The target, a winged helix-turn-helix domain-containing protein from Holdemanella, or possibly one domain of it: MLKENIVDDSYLQFQDILLNKKEETLSCKNIKYQLSKYECSILSLLIRSELNTVPIWLVIEKVWQNMVDVDVKTVSLYISYVNRKLKALDSKAYIKFDEENIELCVNI

The starting nanobody: QVQLVESGGGLVQAGGSLRLSCAASGRTATLLAMAWFRQAPGKEREFVAAVLKSGSTKYADSVKGRFTISRDNAKNTVFLQMNSLKPEDTAVYYCAASIRYRLRTSEDYYDYWGQGTQVTVSS

Predicted structure:
């Protein structure tokens, strides 16, 4: 029973997208794209967060884990990478960015 | 496009306390680290303390246990509470800010600087 209940910490779903954290892939409508480690970490953090919203400084702390000197511009760049992949997947999802927060949103 | 303005300096007796404030204005959301430096007459500017937007802090050994840095992110203000002041704490104190998220002690890490506020500790 306990062995069988550890099915799936690898997968996170939000609306029409499925994130596979183990393979670092993002899929929508049977189309799949590979993510970089940072792109995968950003989406994982957003999907798990309350209201799918995270302040920028926490994104840096969780994703880069204080390994490098990261600024808001670097976060913006990776958000743009994820958004391009979401658009290419024809997903309803997108990440809204301002200098304070990022938010995983649905565009209807 | 960031401006930093220090306040709260002045003359105080040894053993006394002062609280410095630094108000940031302009494009302040990008200020991920803020710090205090000081420069005594005839000396190089030296690191005092730094704080990240998370509240994590770093202190120079000479002030640890006596000084406390903090920040109010909503008001874009950083503070330095200075207790048990000594004459060797006499200096111009400078507020500094960085757009990068790390506690660093080198001056060149900080992108913006205030004009400084004089702190004088008398015997």
């Amino acid at each position: 029973m306990l062995k069988e209940n550890i099915v799936d910490d690898s997968y996170l779903q939000f609306q029409d997208i499925l994130l596979n954290k183990k393979e670092e892939t993002l899929s929508c409508k049977n189309i799949k794209y590979q993510l970089s480690k940072y792109e995968c970490s950003i989406l994982s953090l957003l999907i798990r967060s309350e209201l799918n919203t995270v302040p920028i400084w926490l994104v840096i702390e969780k994703v880069w884990q204080n390994m490098v000197d990261v600024d808001v511009k670097t976060v913006s760049l990776y958000i743009s990478y994820v958004n391009r992949k979401l658009k290419a997947l024809d997903s309803k999802a997108y990440i809204k960015f301002d200098e304070e927060n990022i938010e995983l949103c649905v565009n209807i | 496009q960031v401006q930093l303005v220090e306040s709260g300096g002045g003359l105080v007796q040894a053993g006394g306390s002062l609280r410095l404030s630094c108000a940031a204005s302009g494009r302040t959301a990008t200020l991920l680290a803020m710090a205090w430096f000081r420069q005594a007459p005839g000396k190089e500017r030296e690191f005092v303390a730094a704080v990240l937007k998370s509240g994590s802090t770093k202190y120079a050994d000479s002030v640890k246990g006596r000084f406390t840095i903090s920040r109010d992110n909503a008001k874009n203000t950083v503070f330095l509470q200075m207790n048990s002041l000594k004459p060797e704490d006499t200096a111009v104190y400078y507020c500094a800010a960085s757009i990068r998220y790390r506690l660093r002690t080198s001056e060149d890490y900080y992108d913006y600087w205030g004009q400084g506020t004089q702190v004088t500790v008398s015997s």

The site on the target comprises helical residues Trp57, Ile60, Glu61 and Val72, a loop from Asn66 to Asp71, and loop residues Glu99 and Glu100, mixing hydrophobic side chains with many acids. Numbering is sequential along each chain rather than by an antibody scheme. All structures and binding effects here are predictions, not measurements. Each trial makes substitutions in the best binder so far, called the template.

Trial 1 is Thr30Arg/Ser54Gly/Tyr101Glu. Thr30 in CDR1 rests on target Val72 and Glu99, and Ser54 in CDR2 on target Trp57. Tyr101 in CDR3 lies against target Trp57, Ile60 and Glu61, hydrogen-bonds to Glu61 and pairs its backbone with that of Val70. Predicted affinity comes out far behind the template's. No reliable bound structure emerges. An acid replacing the ring beside target Glu61 is a plausible cause, though it is not tested alone.

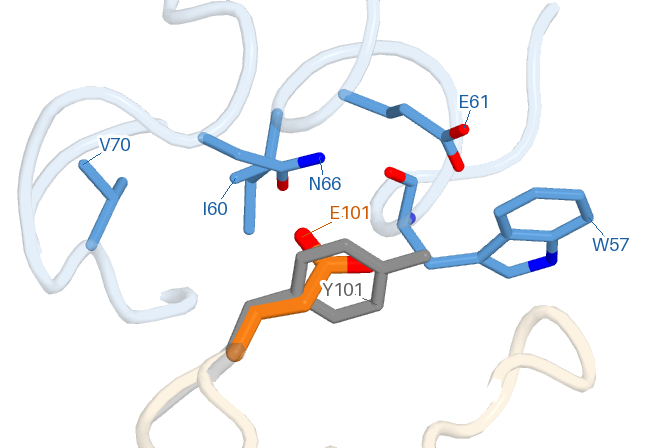
Tyr101Glu overlaid on the template's pose near target Trp57, Ile60 and Glu61, with the old side chain gray, the new one orange and target residues blue. Throughout, dashed lines are the polar contacts of just the one model drawn; only those that persist from model to model count as bonds in the text.

Trial 2 is Ala29Asp/Lys53Arg/Ser54Asp/Arg102Lys. Ala29 in CDR1 contacts target Glu99 and Glu100, while Lys53 and Ser54 meet target Trp57. Arg102 in CDR3 salt-bridges target Asp69 and hydrogen-bonds to the Asn66 backbone. The combination is predicted to reduce affinity sharply. The binder cannot be placed with confidence, perhaps because two added carboxylates face an already acidic surface.

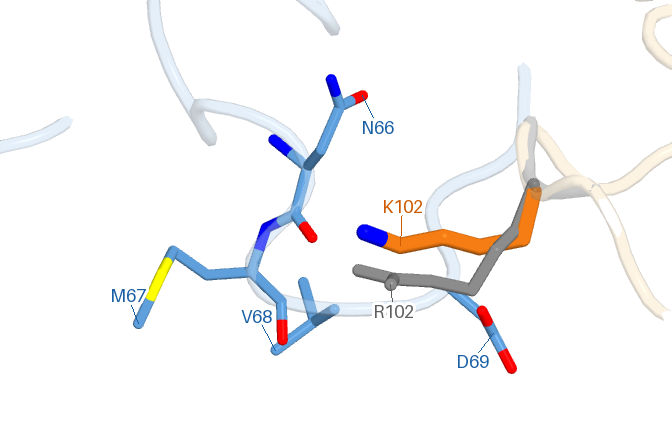
Arg102Lys overlaid on the template's pose, beside target Asn66 through Asp69.

Trial 3, Lys53Arg/Ser54Tyr/Ile99Lys/Tyr101Arg, changes three residues touching target Trp57, plus CDR3's Ile99, which grazes target Val70, Asp71 and Val72. The variant is expected to bind far less readily than the template. Its placement is uncertain. Extra positive charge seems insufficient when the packing around target Trp57 is also altered.

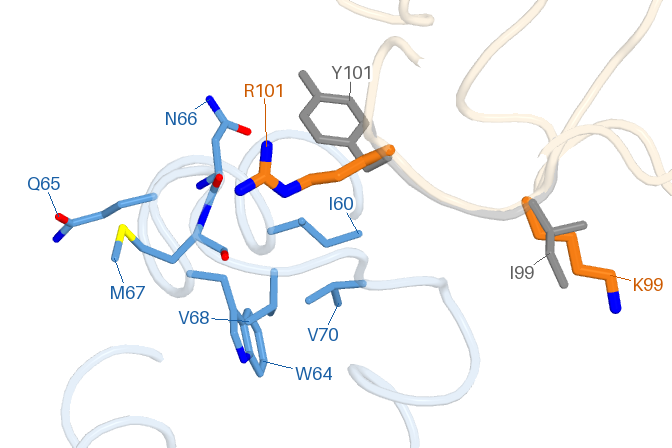
Tyr101Arg/Ile99Lys overlaid on the template's pose, near target Ile60, Asn66 and Val70.

Trial 4 is Ser54Gly alone, removing the small side chain that leans on target Trp57. It strengthens predicted binding and enters the template. Gly54 only brushes that tryptophan, so added contact is not the explanation. Glycine may relieve crowding or allow a more comfortable CDR2 turn. The loss in trial 1 therefore probably comes from its other substitutions.

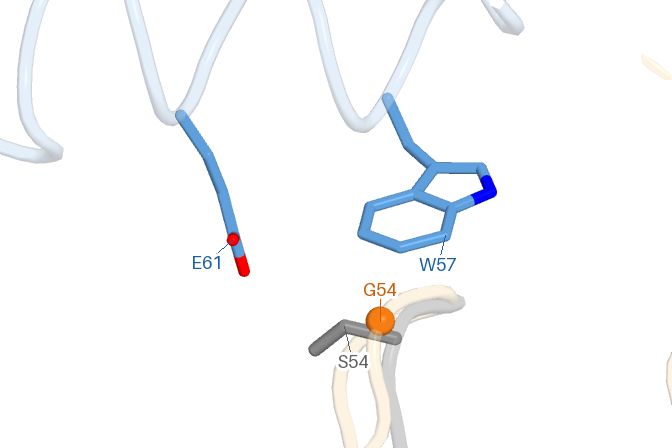
Ser54Gly beside target Trp57 and Glu61.

Trial 5, Tyr101Thr, replaces only the ring spanning target Trp57, Ile60 and Glu61. The computed result is a large loss of binding, with no dependable pose. Threonine keeps a hydroxyl but is probably too short to cover the hydrophobic patch or reach the glutamate.

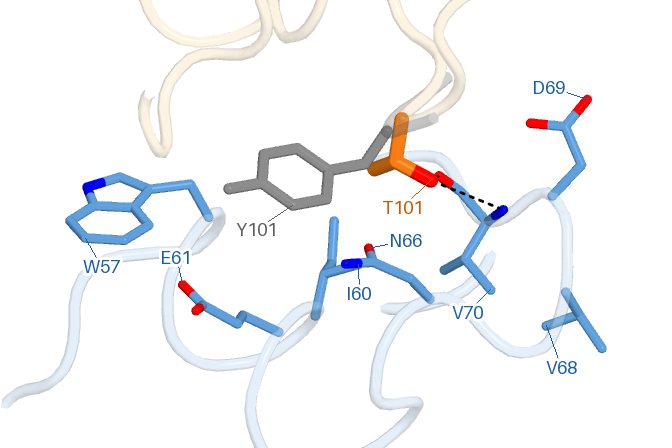
Tyr101Thr among target Trp57, Ile60, Glu61 and Val70.

Trial 6 is Thr30Met/Gly54Leu/Tyr101Asp. Thr30 touches target Val72 and Glu99, while Gly54 skims target Trp57 and Tyr101 presses against it. Modelled affinity falls far behind the template's, and the new contacts cannot be established. Losing the tyrosine could suffice, judging by trial 5, and leucine may also crowd the space that glycine frees.

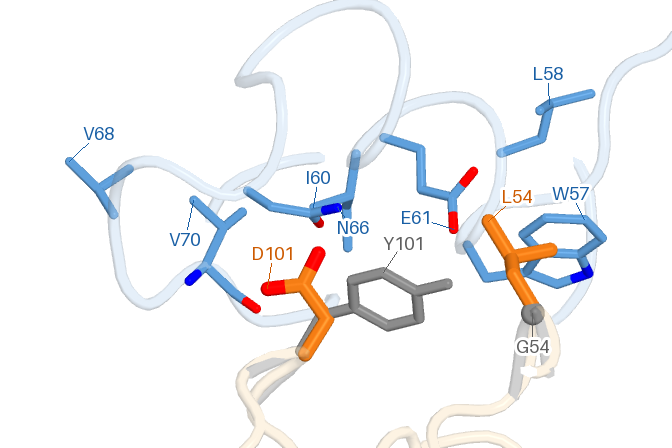
Tyr101Asp/Gly54Leu overlaid on the template's pose, near target Trp57, Ile60 and Glu61.

Trial 7 is Arg27His/Ala29Ser/Arg100Lys. In CDR1, Arg27 salt-bridges target Glu99, and Ala29 sits against target Glu99 and Glu100. Arg100 in CDR3 rests on target Asp69. The set is predicted to enhance affinity, and all three substitutions carry forward. His27 and Ser29 each hydrogen-bond to target Glu99, Lys100 keeps the contact with target Asp69, and binder Arg102 gains packing there. Compact hydrogen-bond donors may suit the glutamate better than one long, flexible arginine, although no substitution can be credited separately.

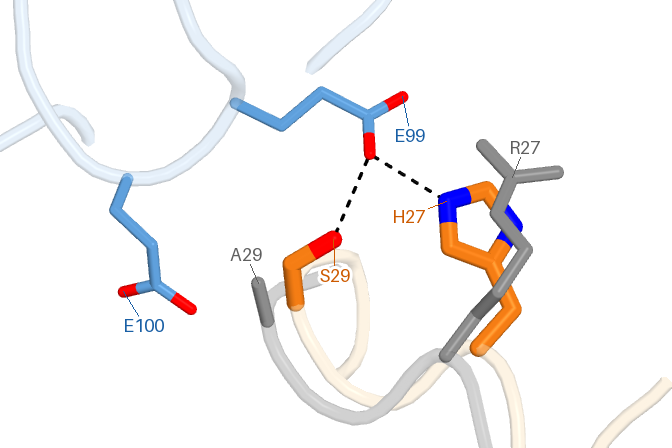
Ala29Ser/Arg27His beside target Glu99 and Glu100.

Trial 8 is Leu32Pro/Gly54Met/Lys100Arg. Leu32 in CDR1 nestles against target Asp71 and Val72, Gly54 lightly contacts target Trp57 and Glu61, and Lys100 meets target Asp69. The variant is predicted to associate much less readily than the template. No clear binding mode appears. Proline could distort CDR1 while removing leucine's packing, and methionine may be too bulky at position 54.

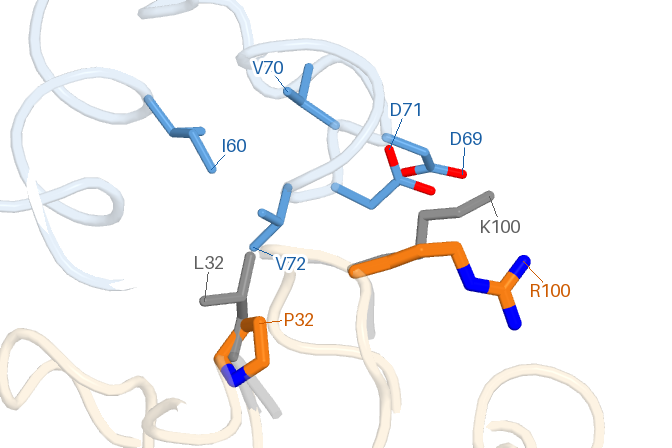
Leu32Pro/Lys100Arg overlaid on the template's pose, near target Asp69, Asp71 and Val72.

Trial 9, Leu32Val/Gly54Ser/Lys100Asn/Arg102Asn, changes the same three positions along with Arg102, which here touches target Met67 and salt-bridges Asp69. Together they greatly weaken predicted binding and leave the pose unresolved. Shortening the leucine, restoring serine and removing two positive charges beside the acidic loop could all contribute.

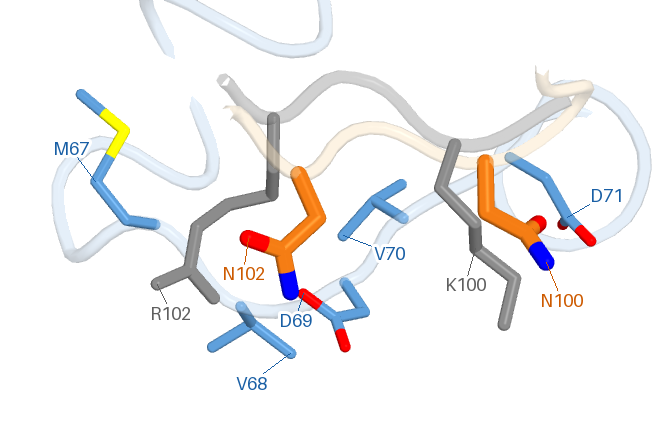
Lys100Asn/Arg102Asn overlaid on the template's pose, beside target Met67 through Asp71.

Trial 10 is Thr30Ser/Leu32Ile/Lys53Ser/Lys100Pro. Thr30 and Leu32 share target Val72, Lys53 lies along target Trp57 and salt-bridges Glu100, and Lys100 contacts target Asp69. The prediction is a large loss of binding, without a trustworthy complex. Possible causes include the removal of both lysines, altered CDR1 packing and a proline constraint next to binder Tyr101.

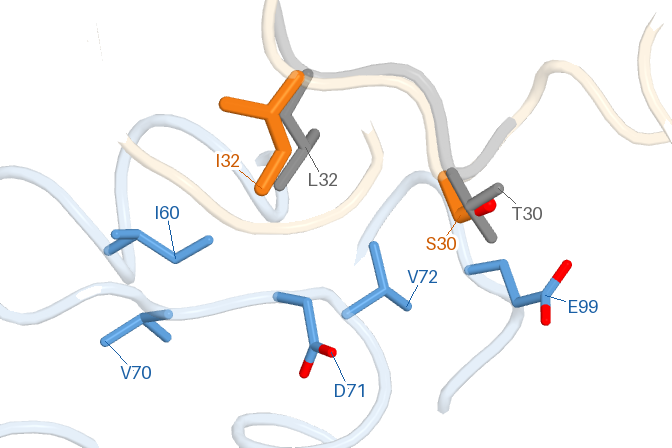
Leu32Ile/Thr30Ser overlaid on the template's pose, near target Asp71, Val72 and Glu99.

Trial 11 is Thr30Val/Ile99Thr/Arg104Lys/Tyr109Arg. Thr30 rests on target Val72 and Ile99 on target Asp71. Further along CDR3, Arg104 salt-bridges target Asp69, which Tyr109 scarcely reaches. Predicted affinity comes out ahead, and this variant becomes the template. Lys104 preserves the bridge to target Asp69, Arg109 adds another, and binder Lys100 gains one to target Asp71. Val30 and Thr99 make only light contact, while binder Arg102 loses its packing on target Asp69 but keeps its bridge. Better charge pairing with the acidic loop is the likely benefit of the set.

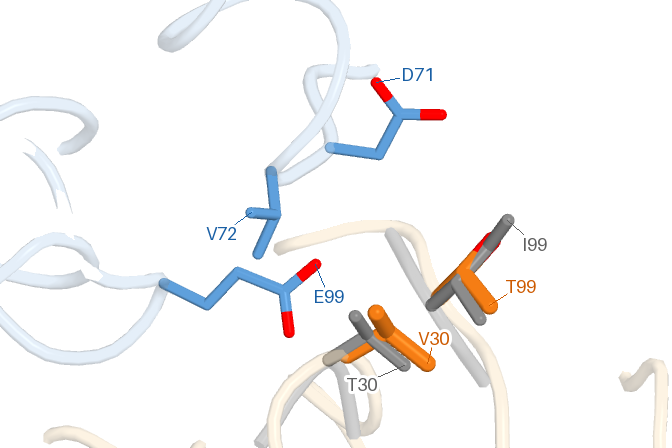
Ile99Thr/Thr30Val near target Asp71, Val72 and Glu99.

Trial 12 is His27Ile/Lys53Arg/Ser56Gly/Arg109Phe. His27 hydrogen-bonds to target Glu99, Lys53 engages target Trp57 and Glu100, Ser56 in CDR2 grazes target Glu61, and Arg109 bridges to target Asp69. The change is computed to reduce affinity severely. Arg53 retains lysine's contacts, but Ile27 and Gly56 make no persistent ones, and Phe109 only brushes the aspartate. Binder Ser29 also loses its hydrogen bond to target Glu99, and binder Lys104 its bridge to target Asp69. The polar contacts around each acid may support one another, so a hydrophobic replacement could cost more than its own bond.

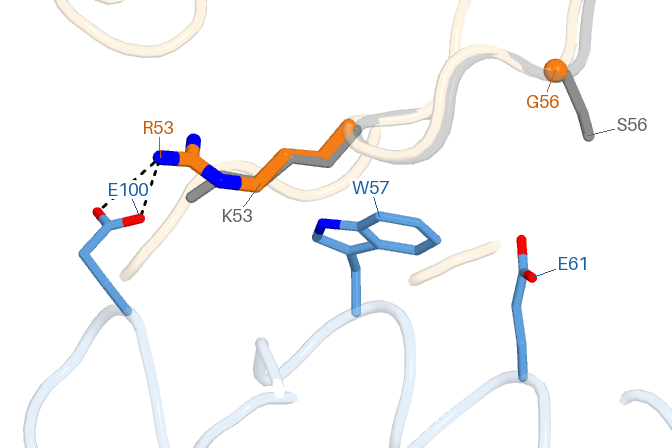
Lys53Arg/Ser56Gly near target Trp57, Glu61 and Glu100.

Trial 13, Leu32Ile, swaps the residue on target Asp71 and Val72 for its isomer. The variant is modelled to bind far less readily than the template and has no convincing pose. Since size and hydrophobicity hardly change, shape is the likely issue: branching nearer the backbone may spoil the fit or shift CDR1. This substitution might also account for trial 10.

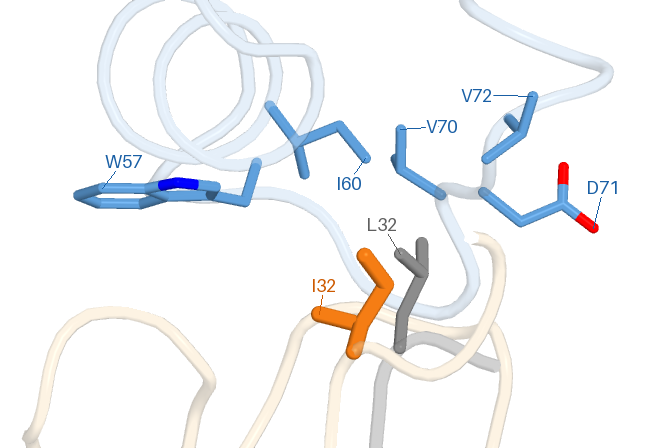
Leu32Ile near target Ile60, Asp71 and Val72.

Trial 14 is Val30Asp/Gly54Ser/Thr99Ile/Lys104Arg. Val30 lightly touches target Val72 and Glu99, Gly54 target Trp57, and Thr99 target Val70 through Val72, while Lys104 bridges to target Asp69. The set greatly weakens computed binding. Yet Asp30 settles against target Val72, Ser54 against target Trp57, and the other two keep their predecessors' contacts, so the contacts do not explain the drop. An acid near target Glu99 may be costly, as may undoing trial 4.

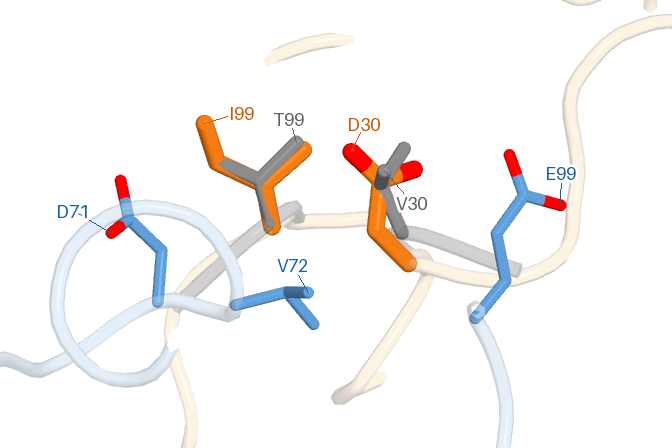
Thr99Ile/Val30Asp near target Asp71, Val72 and Glu99.

Trial 15 is Leu32Lys/Gly54Tyr/Lys100His. Leu32 sits on target Asp71 and Val72, Gly54 skims target Trp57, and Lys100 contacts target Asp69 and salt-bridges Asp71. The expected effect on binding is a large loss. No bound arrangement is reliable enough to inspect, but the result fits a need for leucine's shape at position 32 and little bulk at 54. Histidine, being mostly neutral, is probably also a poor stand-in for lysine.

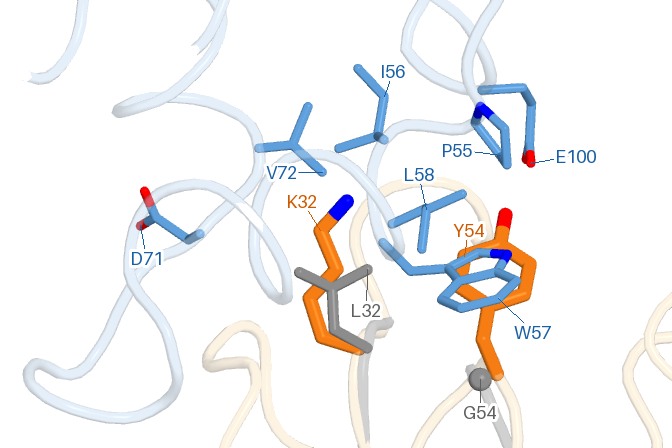
Gly54Tyr/Leu32Lys overlaid on the template's pose, near target Trp57, Asp71 and Val72.

Trial 16, Ser56Arg, lengthens a CDR2 residue in marginal contact with target Glu61. Predicted affinity comes out about even, and the template keeps serine. Arg56 forms a salt bridge with that glutamate, and binder Arg102 regains packing on target Asp69. The cost of desolvating and ordering a long charged side chain may cancel these gains.

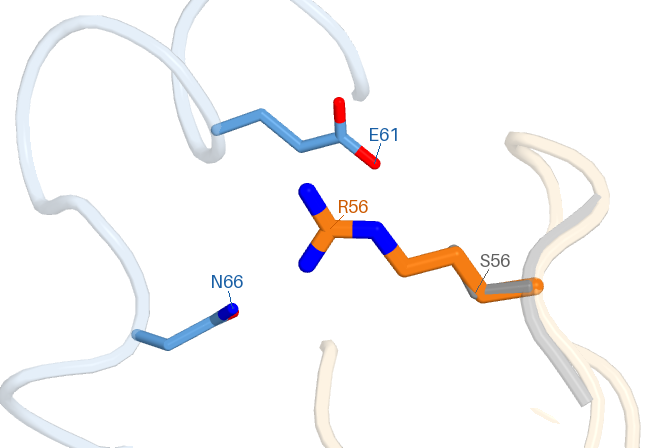
Ser56Arg near target Glu61 and Asn66.

Trial 17, Thr99Glu/Lys100Tyr/Tyr101Asn/Arg102Leu, rewrites a stretch of CDR3. Thr99 grazes the target loop, Lys100 and Arg102 bridge to target Asp71 and Asp69 respectively, and Tyr101 covers target Trp57, Ile60 and Glu61. The change is predicted to reduce affinity greatly. Glu99 of the binder brings like charge close to target Asp71, and Tyr100 and Leu102 lie against the loop without salt bridges. Asn101 keeps contact with target Ile60 and the backbone bond to Val70, and hydrogen-bonds to Asn66, but loses Trp57 and Glu61. Backbone pairing apparently cannot make up for lost aromatic packing and charge complementarity.

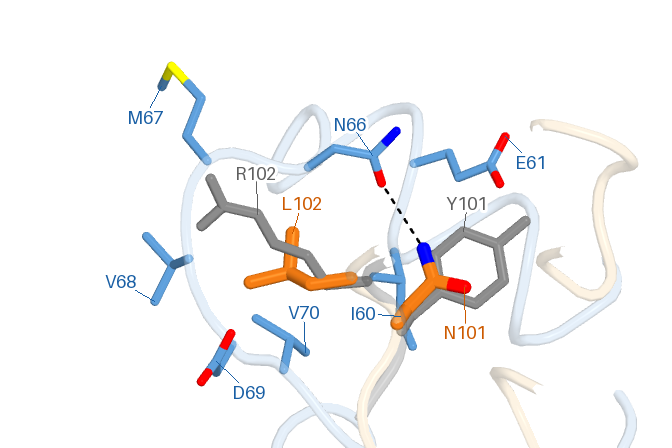
Tyr101Asn/Arg102Leu near target Ile60, Asn66, Asp69 and Val70.

The best design overall is the template from trial 11, carrying Arg27His/Ala29Ser/Thr30Val/Ser54Gly/Ile99Thr/Arg100Lys/Arg104Lys/Tyr109Arg. It is predicted to bind far better than the starting nanobody, through a confidently modelled interface.

Its sequence: QVQLVESGGGLVQAGGSLRLSCAASGHTSVLLAMAWFRQAPGKEREFVAAVLKGGSTKYADSVKGRFTISRDNAKNTVFLQMNSLKPEDTAVYYCAASTKYRLKTSEDRYDYWGQGTQVTVSS

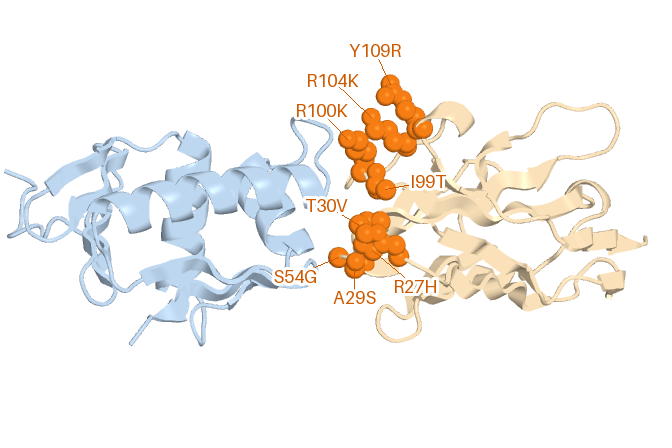
The whole final complex, with the target pale blue, the binder pale orange and side chains that differ from the start as orange spheres.

Against this target, the predictions favor a binder that keeps two packing residues: Tyr101, with its ring on target Trp57, Ile60 and Glu61 and its backbone paired with Val70, and Leu32, on target Asp71 and Val72. Single substitutions support both, as they do glycine over serine at binder position 54.

Around these, the predictions favor partners for the target's acids. Binder Arg102, Lys104 and Arg109 surround target Asp69, and binder Lys100 pairs with target Asp71. Binder His27 and Ser29 offer hydrogen bonds to target Glu99, while binder Lys53 spans target Trp57 and Glu100. These preferences come from combined substitutions and are individually less certain.

The predictions disfavor replacing the tyrosine or reshaping the leucine and, more tentatively, adding bulk at position 54, placing acids at the interface or trading polar partners for hydrophobic ones. An extra contact is not enough by itself: a new salt bridge to target Glu61 leaves predicted affinity about level, whereas trimming the side chain beside target Trp57 improves it.